Nanobody design against a DUF1353 domain-containing protein

The target is a DUF1353 domain-containing protein, or possibly one domain of it: MVQGDVILKFLDDNTDDCILLSDLYYTSDKFRIHVKKGMTTDGASIPRILWTAIGSPFIGKYRKASIIHDALYRSHALSKKDSDRVFLDIMKSLGVGSIKRYLIFGGVFTFGWFSYANKSKSEIEDLSQFIEVEIF

The starting nanobody, numbered sequentially along the chain like the target: QVQLQESGGGLVQPGGSLRLSCAASGSISSINLMGWYRQAPGKQREPVAISIPEGIALYAEPVKGRFTISRDNAQNKVYLQMNSLKPEDTAVYYCWLYEYESLDESWGQGTQVTVSS

Predicted complex (target, then binder):
Amino acid sequence: MVQGDVILKFLDDNTDDCILLSDLYYTSDKFRIHVKKGMTTDGASIPRILWTAIGSPFIGKYRKASIIHDALYRSHALSKKDSDRVFLDIMKSLGVGSIKRYLIFGGVFTFGWFSYANKSKSEIEDLSQFIEVEIF
Amino acid sequence: QVQLQESGGGLVQPGGSLRLSCAASGSISSINLMGWYRQAPGKQREPVAISIPEGIALYAEPVKGRFTISRDNAQNKVYLQMNSLKPEDTAVYYCWLYEYESLDESWGQGTQVTVSS
Repeated sequence: MVQGDVILKFLDDNTDDCILLSDLYYTSDKFRIHVKKGMTTDGASIPRILWTAIGSPFIGKYRKASIIHDALYRSHALSKKDSDRVFLDIMKSLGVGSIKRYLIFGGVFTFGWFSYANKSKSEIEDLSQFIEVEIF
Repeated sequence: QVQLQESGGGLVQPGGSLRLSCAASGSISSINLMGWYRQAPGKQREPVAISIPEGIALYAEPVKGRFTISRDNAQNKVYLQMNSLKPEDTAVYYCWLYEYESLDESWGQGTQVTVSS
């Protein structure tokens, strides 16, 4: 289950960088995740390879899923595998069609490892203050 | 449990072609992802190509335009047609299957592909 409205403040006029001004929550049998307001995000952590295959922007009705996934990838609060599984579950709960969510998940699960692993220690520490994760 | 068996590997000259096959057996959900990974000596296993049942495929950048993945959903088989092979394609190629509902990941034993003059 995903809760919270997305409220964004844009940081400059030529990038996707923005500040989340609202709290987002994800709850499942395995995880409770709180993404706190104040976190910077570009709203997309989806590998570029999916842009050529699906042709759809990662923004829109699954923006909430993308923001939570970005937070997980940048903070390393969960493993990559668990972060991608949370992403799939959020997309399902937001009504993303099965073909689209399976393709997006398949792409991030198989091709997203570089994006997850390629984070500095300071970036991880900076983002850790904006995310809380409980594992059951 | 799903079992995966690869075939079609071998030795080929640069510029040559090979077709890998993978047969999946066991109780398999109709909602799955199948594909190929490879691992060269001393390197990490990396994805090569994946396919969903609807026929949409994704390819790693080094193989785009040279490799083609296809599926036979009725027989639960996946194929990798490898054209214009290069020495850098030398690796053990693994068949891979992921079931979305069970969250289970399955791997084949691997088949060796060697591209050498």

All structures and outcomes here come from computed predictions, not from measurements of binding.

The first variant carries I31->L, Y59->N and Y98->W, and is predicted to destabilize the complex. In the starting design, which serves as the template, I31 rests on target Y102, Y98 lies against target F105 and F109, and Y59 only grazes the target. The variant cannot be placed reliably, so contacts cannot show which mutation is responsible.

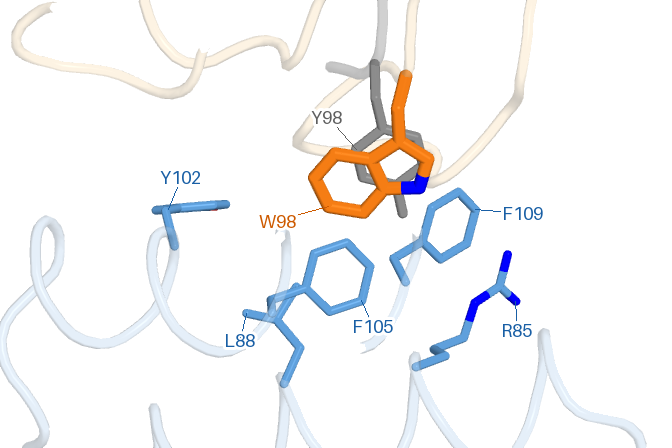
Y98->W near target Y102, F105 and F109, with the old side chain gray, the new one orange and target residues blue. Dashes in these pictures mark polar contacts in a single prediction; some don't hold up in repeat predictions, and the text doesn't count them.

P53->R, Y98->L and L103->Y together give a large predicted gain. In CDR3, the binder's L103 only brushed target R85, whereas Y103 packs against target R85, L88 and F105 and makes a backbone hydrogen bond to K81. L98 keeps the contacts with target F105 and F109 using a smaller side chain, and R53 just reaches target S98. Broader CDR3 contact may explain the gain, but no mutation is tested alone. All three enter the template.

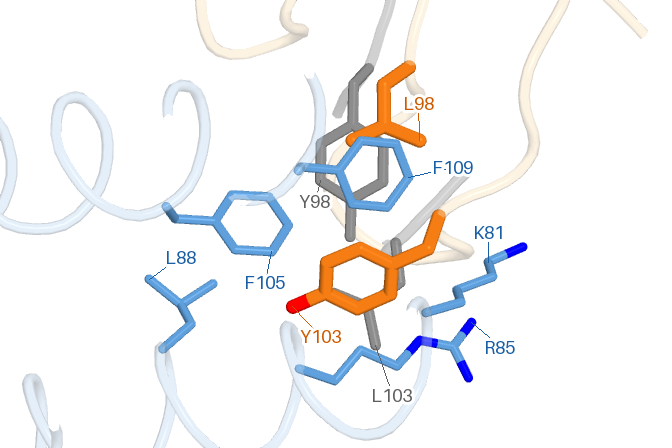
L103->Y and Y98->L with target K81, R85, L88, F105 and F109.

With I50->L, L98->V and D104->G, predicted affinity decreases. L50 still meets target T110, and G104 gives up only a faint contact with target K81. V98, however, loses target F105 and F109, suggesting that valine is too short to reach these rings. The pose also shifts, and the binder's Y100 loses its hydrogen bond to target Y102.

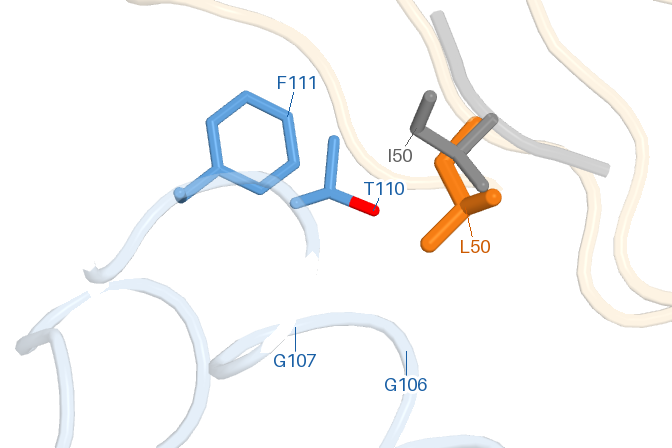
I50->L beside target G106, G107, T110 and F111.

The combination of R53->V, L58->Y and E105->W is disfavored by the calculation. In CDR2, V53 makes no steady contact, and Y58 trades the leucine's packing on target L50 and L103 for I49. W105 keeps target F109 and adds T110, but the nanobody shifts and its W96 leaves F109. New hydrogen bonds from the binder's L33 and Y37 apparently do not make up for the displaced packing.

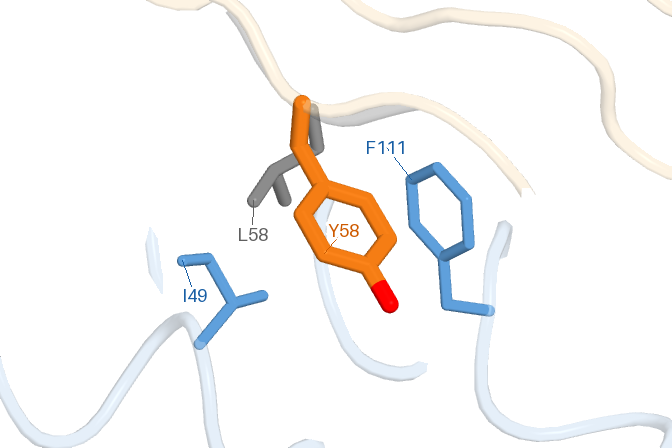
L58->Y near target I49 and F111, with the old binder laid onto the new pose.

Introducing L58->F, S102->A and Y103->D is predicted to diminish binding sharply, and leaves no dependable pose. In the template, L58 sits on target L50 and L103, S102 makes a backbone hydrogen bond to target R85, and Y103 covers target R85, L88 and F105. A charged aspartate may be poorly suited beside the last two, though the mutations cannot be separated.

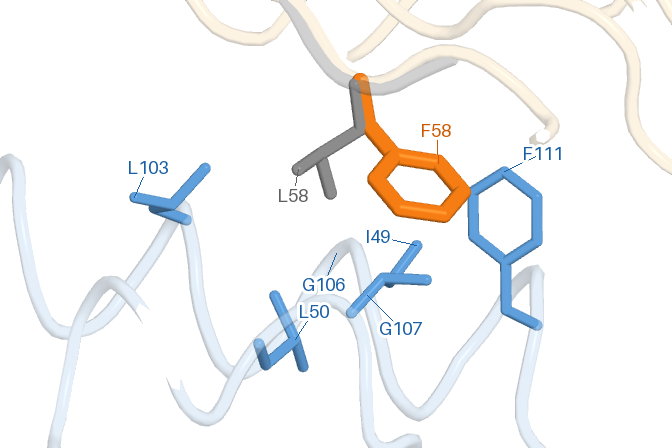
L58->F near target I49, L50, L103 and F111, with the variant laid onto the earlier design's pose.

I52->M, W96->F and Y100->A produce a predicted loss. M52 holds target L103 but lets go of Y102, while F96 retains the tryptophan's contacts with target F109 and T110. A100 still touches target Y102 but cannot hydrogen-bond to it. The pose shifts and the binder's L58 comes off target L103, so thinner hydrophobic packing is a plausible cause.

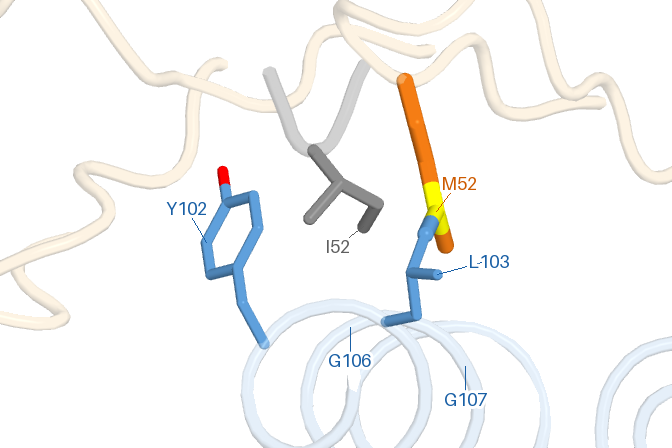
I52->M with target Y102, L103, G106 and G107.

Y100->I alone is predicted to stabilize the complex. Isoleucine gives up the tyrosine's hydrogen bond to target Y102 but still packs on the ring, and the binder's I31 regains its contact there. The hydrogen bond thus appears dispensable, and a compact, branched hydrophobe may fit this aromatic surface better. The template takes on I100.

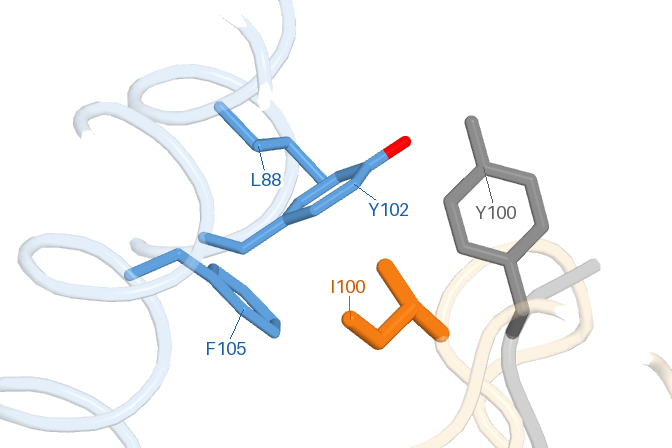
Y100->I beside target L88, Y102 and F105.

I56->W leaves predicted affinity essentially unchanged. The isoleucine only skims target I99 and L103, while tryptophan packs on both and on K100. Elsewhere, the binder's L58 loses target F111. Extra contact at this CDR2 position brings no clear benefit, and the template keeps I56.

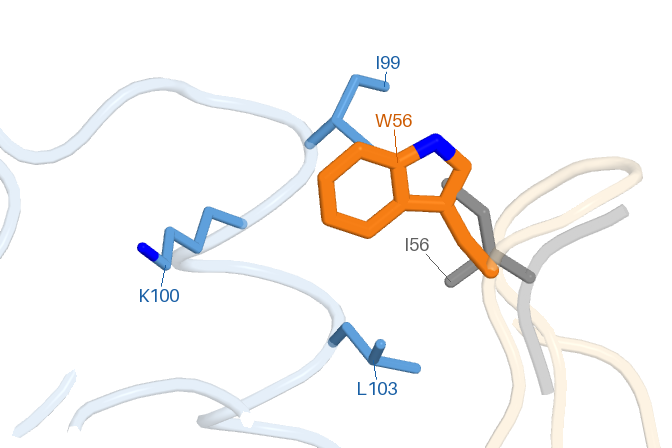
I56->W with target I99, K100 and L103.

Predicted affinity falls with I31->Y, L58->N and Y103->F. Y31 stays on target Y102, and F103 keeps target R85 and F105 while exchanging L88 for K81. Polar N58 leaves target I49, L50 and L103, hydrogen-bonds to the backbone of T110 and packs on F111 and W113. In the shifted pose, the binder's P47 and I50 lose target F111. Uncovering the aliphatic patch probably costs more than the hydrogen bond returns.

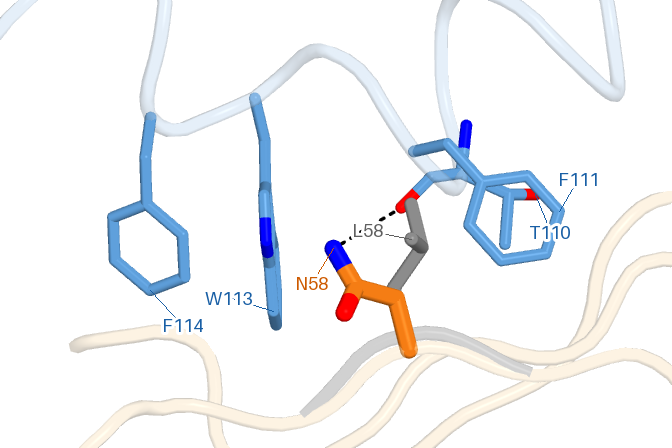
L58->N near target T110, F111, W113 and F114, with the old binder laid onto the new pose.

The calculation is indifferent to I52->V. Valine reaches target Y102 and L103 just as isoleucine does, so the extra carbon seems unnecessary. Added contacts from the binder's I50, I56 and I100 make no clear difference, and I52 stays.

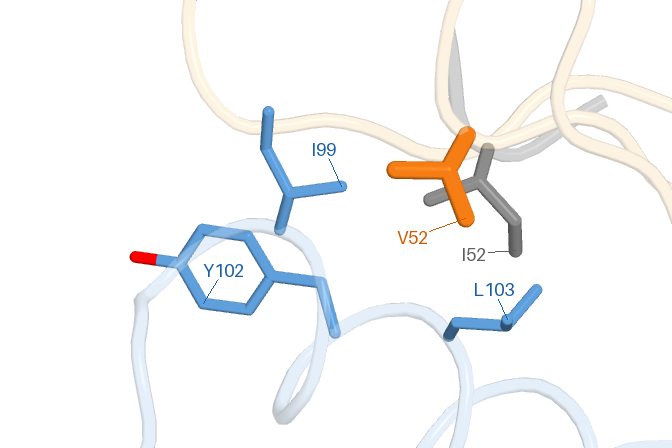
I52->V beside target I99, Y102 and L103.

Y103->G has little effect on predicted binding. Glycine gives up the packing on target L88 and F105 and keeps only a trace of contact with R85. However, the binder's I100 and E101 form backbone hydrogen bonds to target R85, which may compensate. The template retains Y103, but the ring looks dispensable here, which cautions against crediting it alone for the earlier gain.

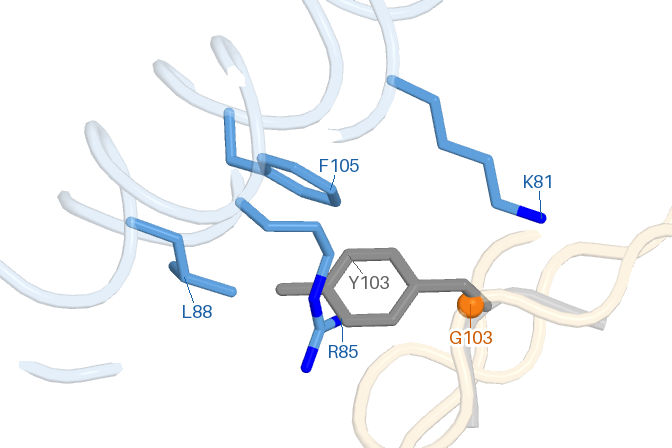
Y103->G with target K81, R85, L88 and F105.

Y59->W, Y103->Q and E105->W are predicted to destabilize the complex strongly. W59 remains marginal to target I49 and F111. Q103 loses target L88 but hydrogen-bonds to R85 and the K81 backbone, and W105 touches target F109 as the glutamate did. These contacts do not explain the size of the loss. Removing a negative charge near target K81 is one possible contributor.

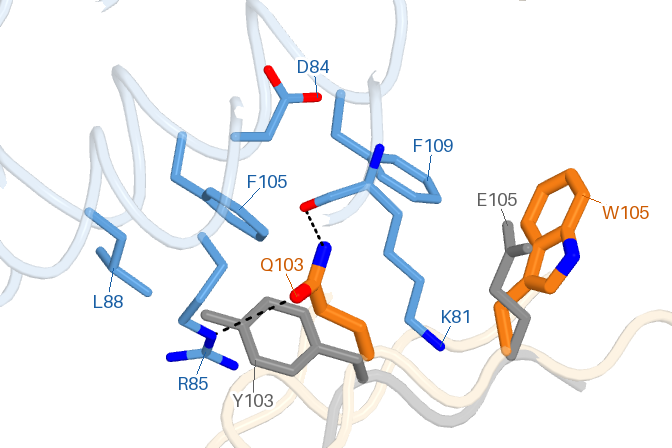
Y103->Q and E105->W with target K81, D84, R85, L88, F105 and F109.

The single mutation I50->V is favored by the calculation. Valine keeps target T110 and releases F111, while the binder's L33 and I100 gain contact with target F105 and its Y103 hydrogen-bonds to the backbone of target K81. A shorter side chain may let the nanobody sit more snugly against the helix. V50 joins the template.

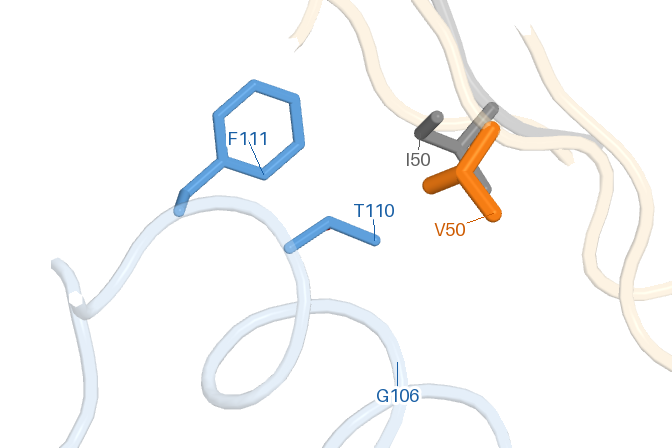
I50->V beside target G106, T110 and F111.

I56->T is predicted to be about neutral. Threonine loses the light touch on target I99 and still grazes L103. Since a small polar residue fares much like tryptophan, this position seems to contribute little. The template is unchanged.

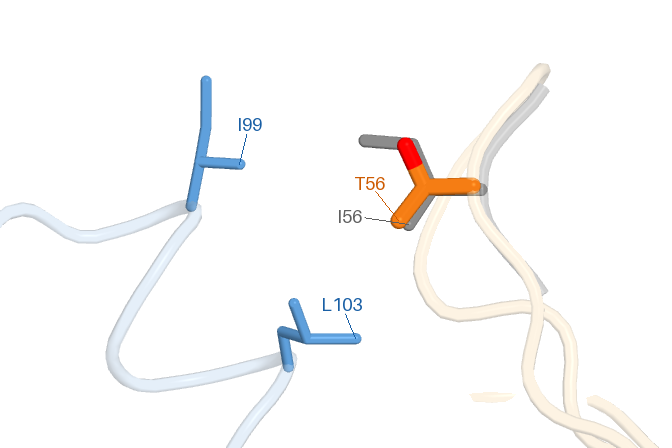
I56->T near target I99 and L103.

V50->I, I56->V and E105->Y bring a large predicted loss. I50 adds target G106 and F111 but reverses a favored mutation, and V56 remains peripheral. The template's E105 forms a salt bridge with target K81 and packs on K81 and F109, whereas Y105 scarcely reaches F109. The binder's Y103 also loses target F109 and its hydrogen bond to the K81 backbone. The missing charge pair and the extra bulk at position 50 may both contribute.

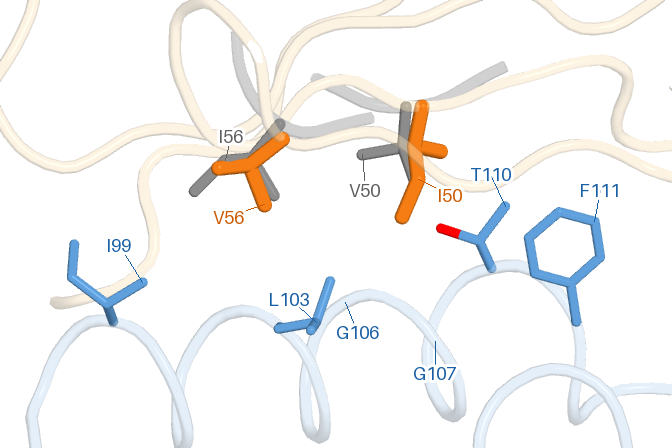
V50->I and I56->V with target I99, L103, G106, G107, T110 and F111.

The best design carries I50->V, P53->R, Y98->L, Y100->I and L103->Y. It has a confidently modelled interface and a large predicted gain over the start.

Its sequence is: QVQLQESGGGLVQPGGSLRLSCAASGSISSINLMGWYRQAPGKQREPVAVSIREGIALYAEPVKGRFTISRDNAQNKVYLQMNSLKPEDTAVYYCWLLEIESYDESWGQGTQVTVSS

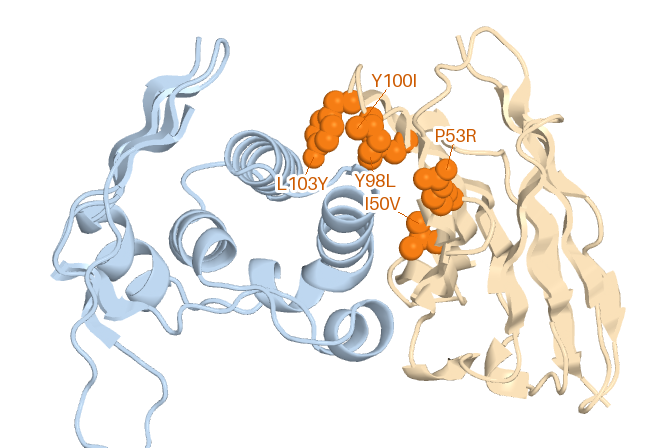
The final complex, with the target pale blue, the binder pale orange and side chains that differ from the start as orange spheres.

The predictions favor moderately sized hydrophobic side chains along the target's helical face from Y102 to F111. On the binder, I31, I52 and I100 gather around target Y102, L33 and L98 meet target F105, W96 and L98 cover target F109, and P47 and V50 sit on target T110. The best single-mutation evidence is for valine at binder position 50 and isoleucine at 100, both smaller than the residues they replace. Valine also serves at 52, while leucine is the best-supported choice at 98 and at 58, where it covers target L50 and L103.

At target K81 and R85, the predictions favor hydrogen bonds from CDR3 and a glutamate at binder position 105. Binder position 103 accepts tyrosine or glycine, and 56 tolerates both large and small residues. The changes to avoid are aromatics in place of E105, aromatics or asparagine in place of L58, tryptophan or valine at 98, and aspartate or glutamine at 103. Every variant carrying one of these is disfavored, although each also carries other mutations, so these cautions are provisional.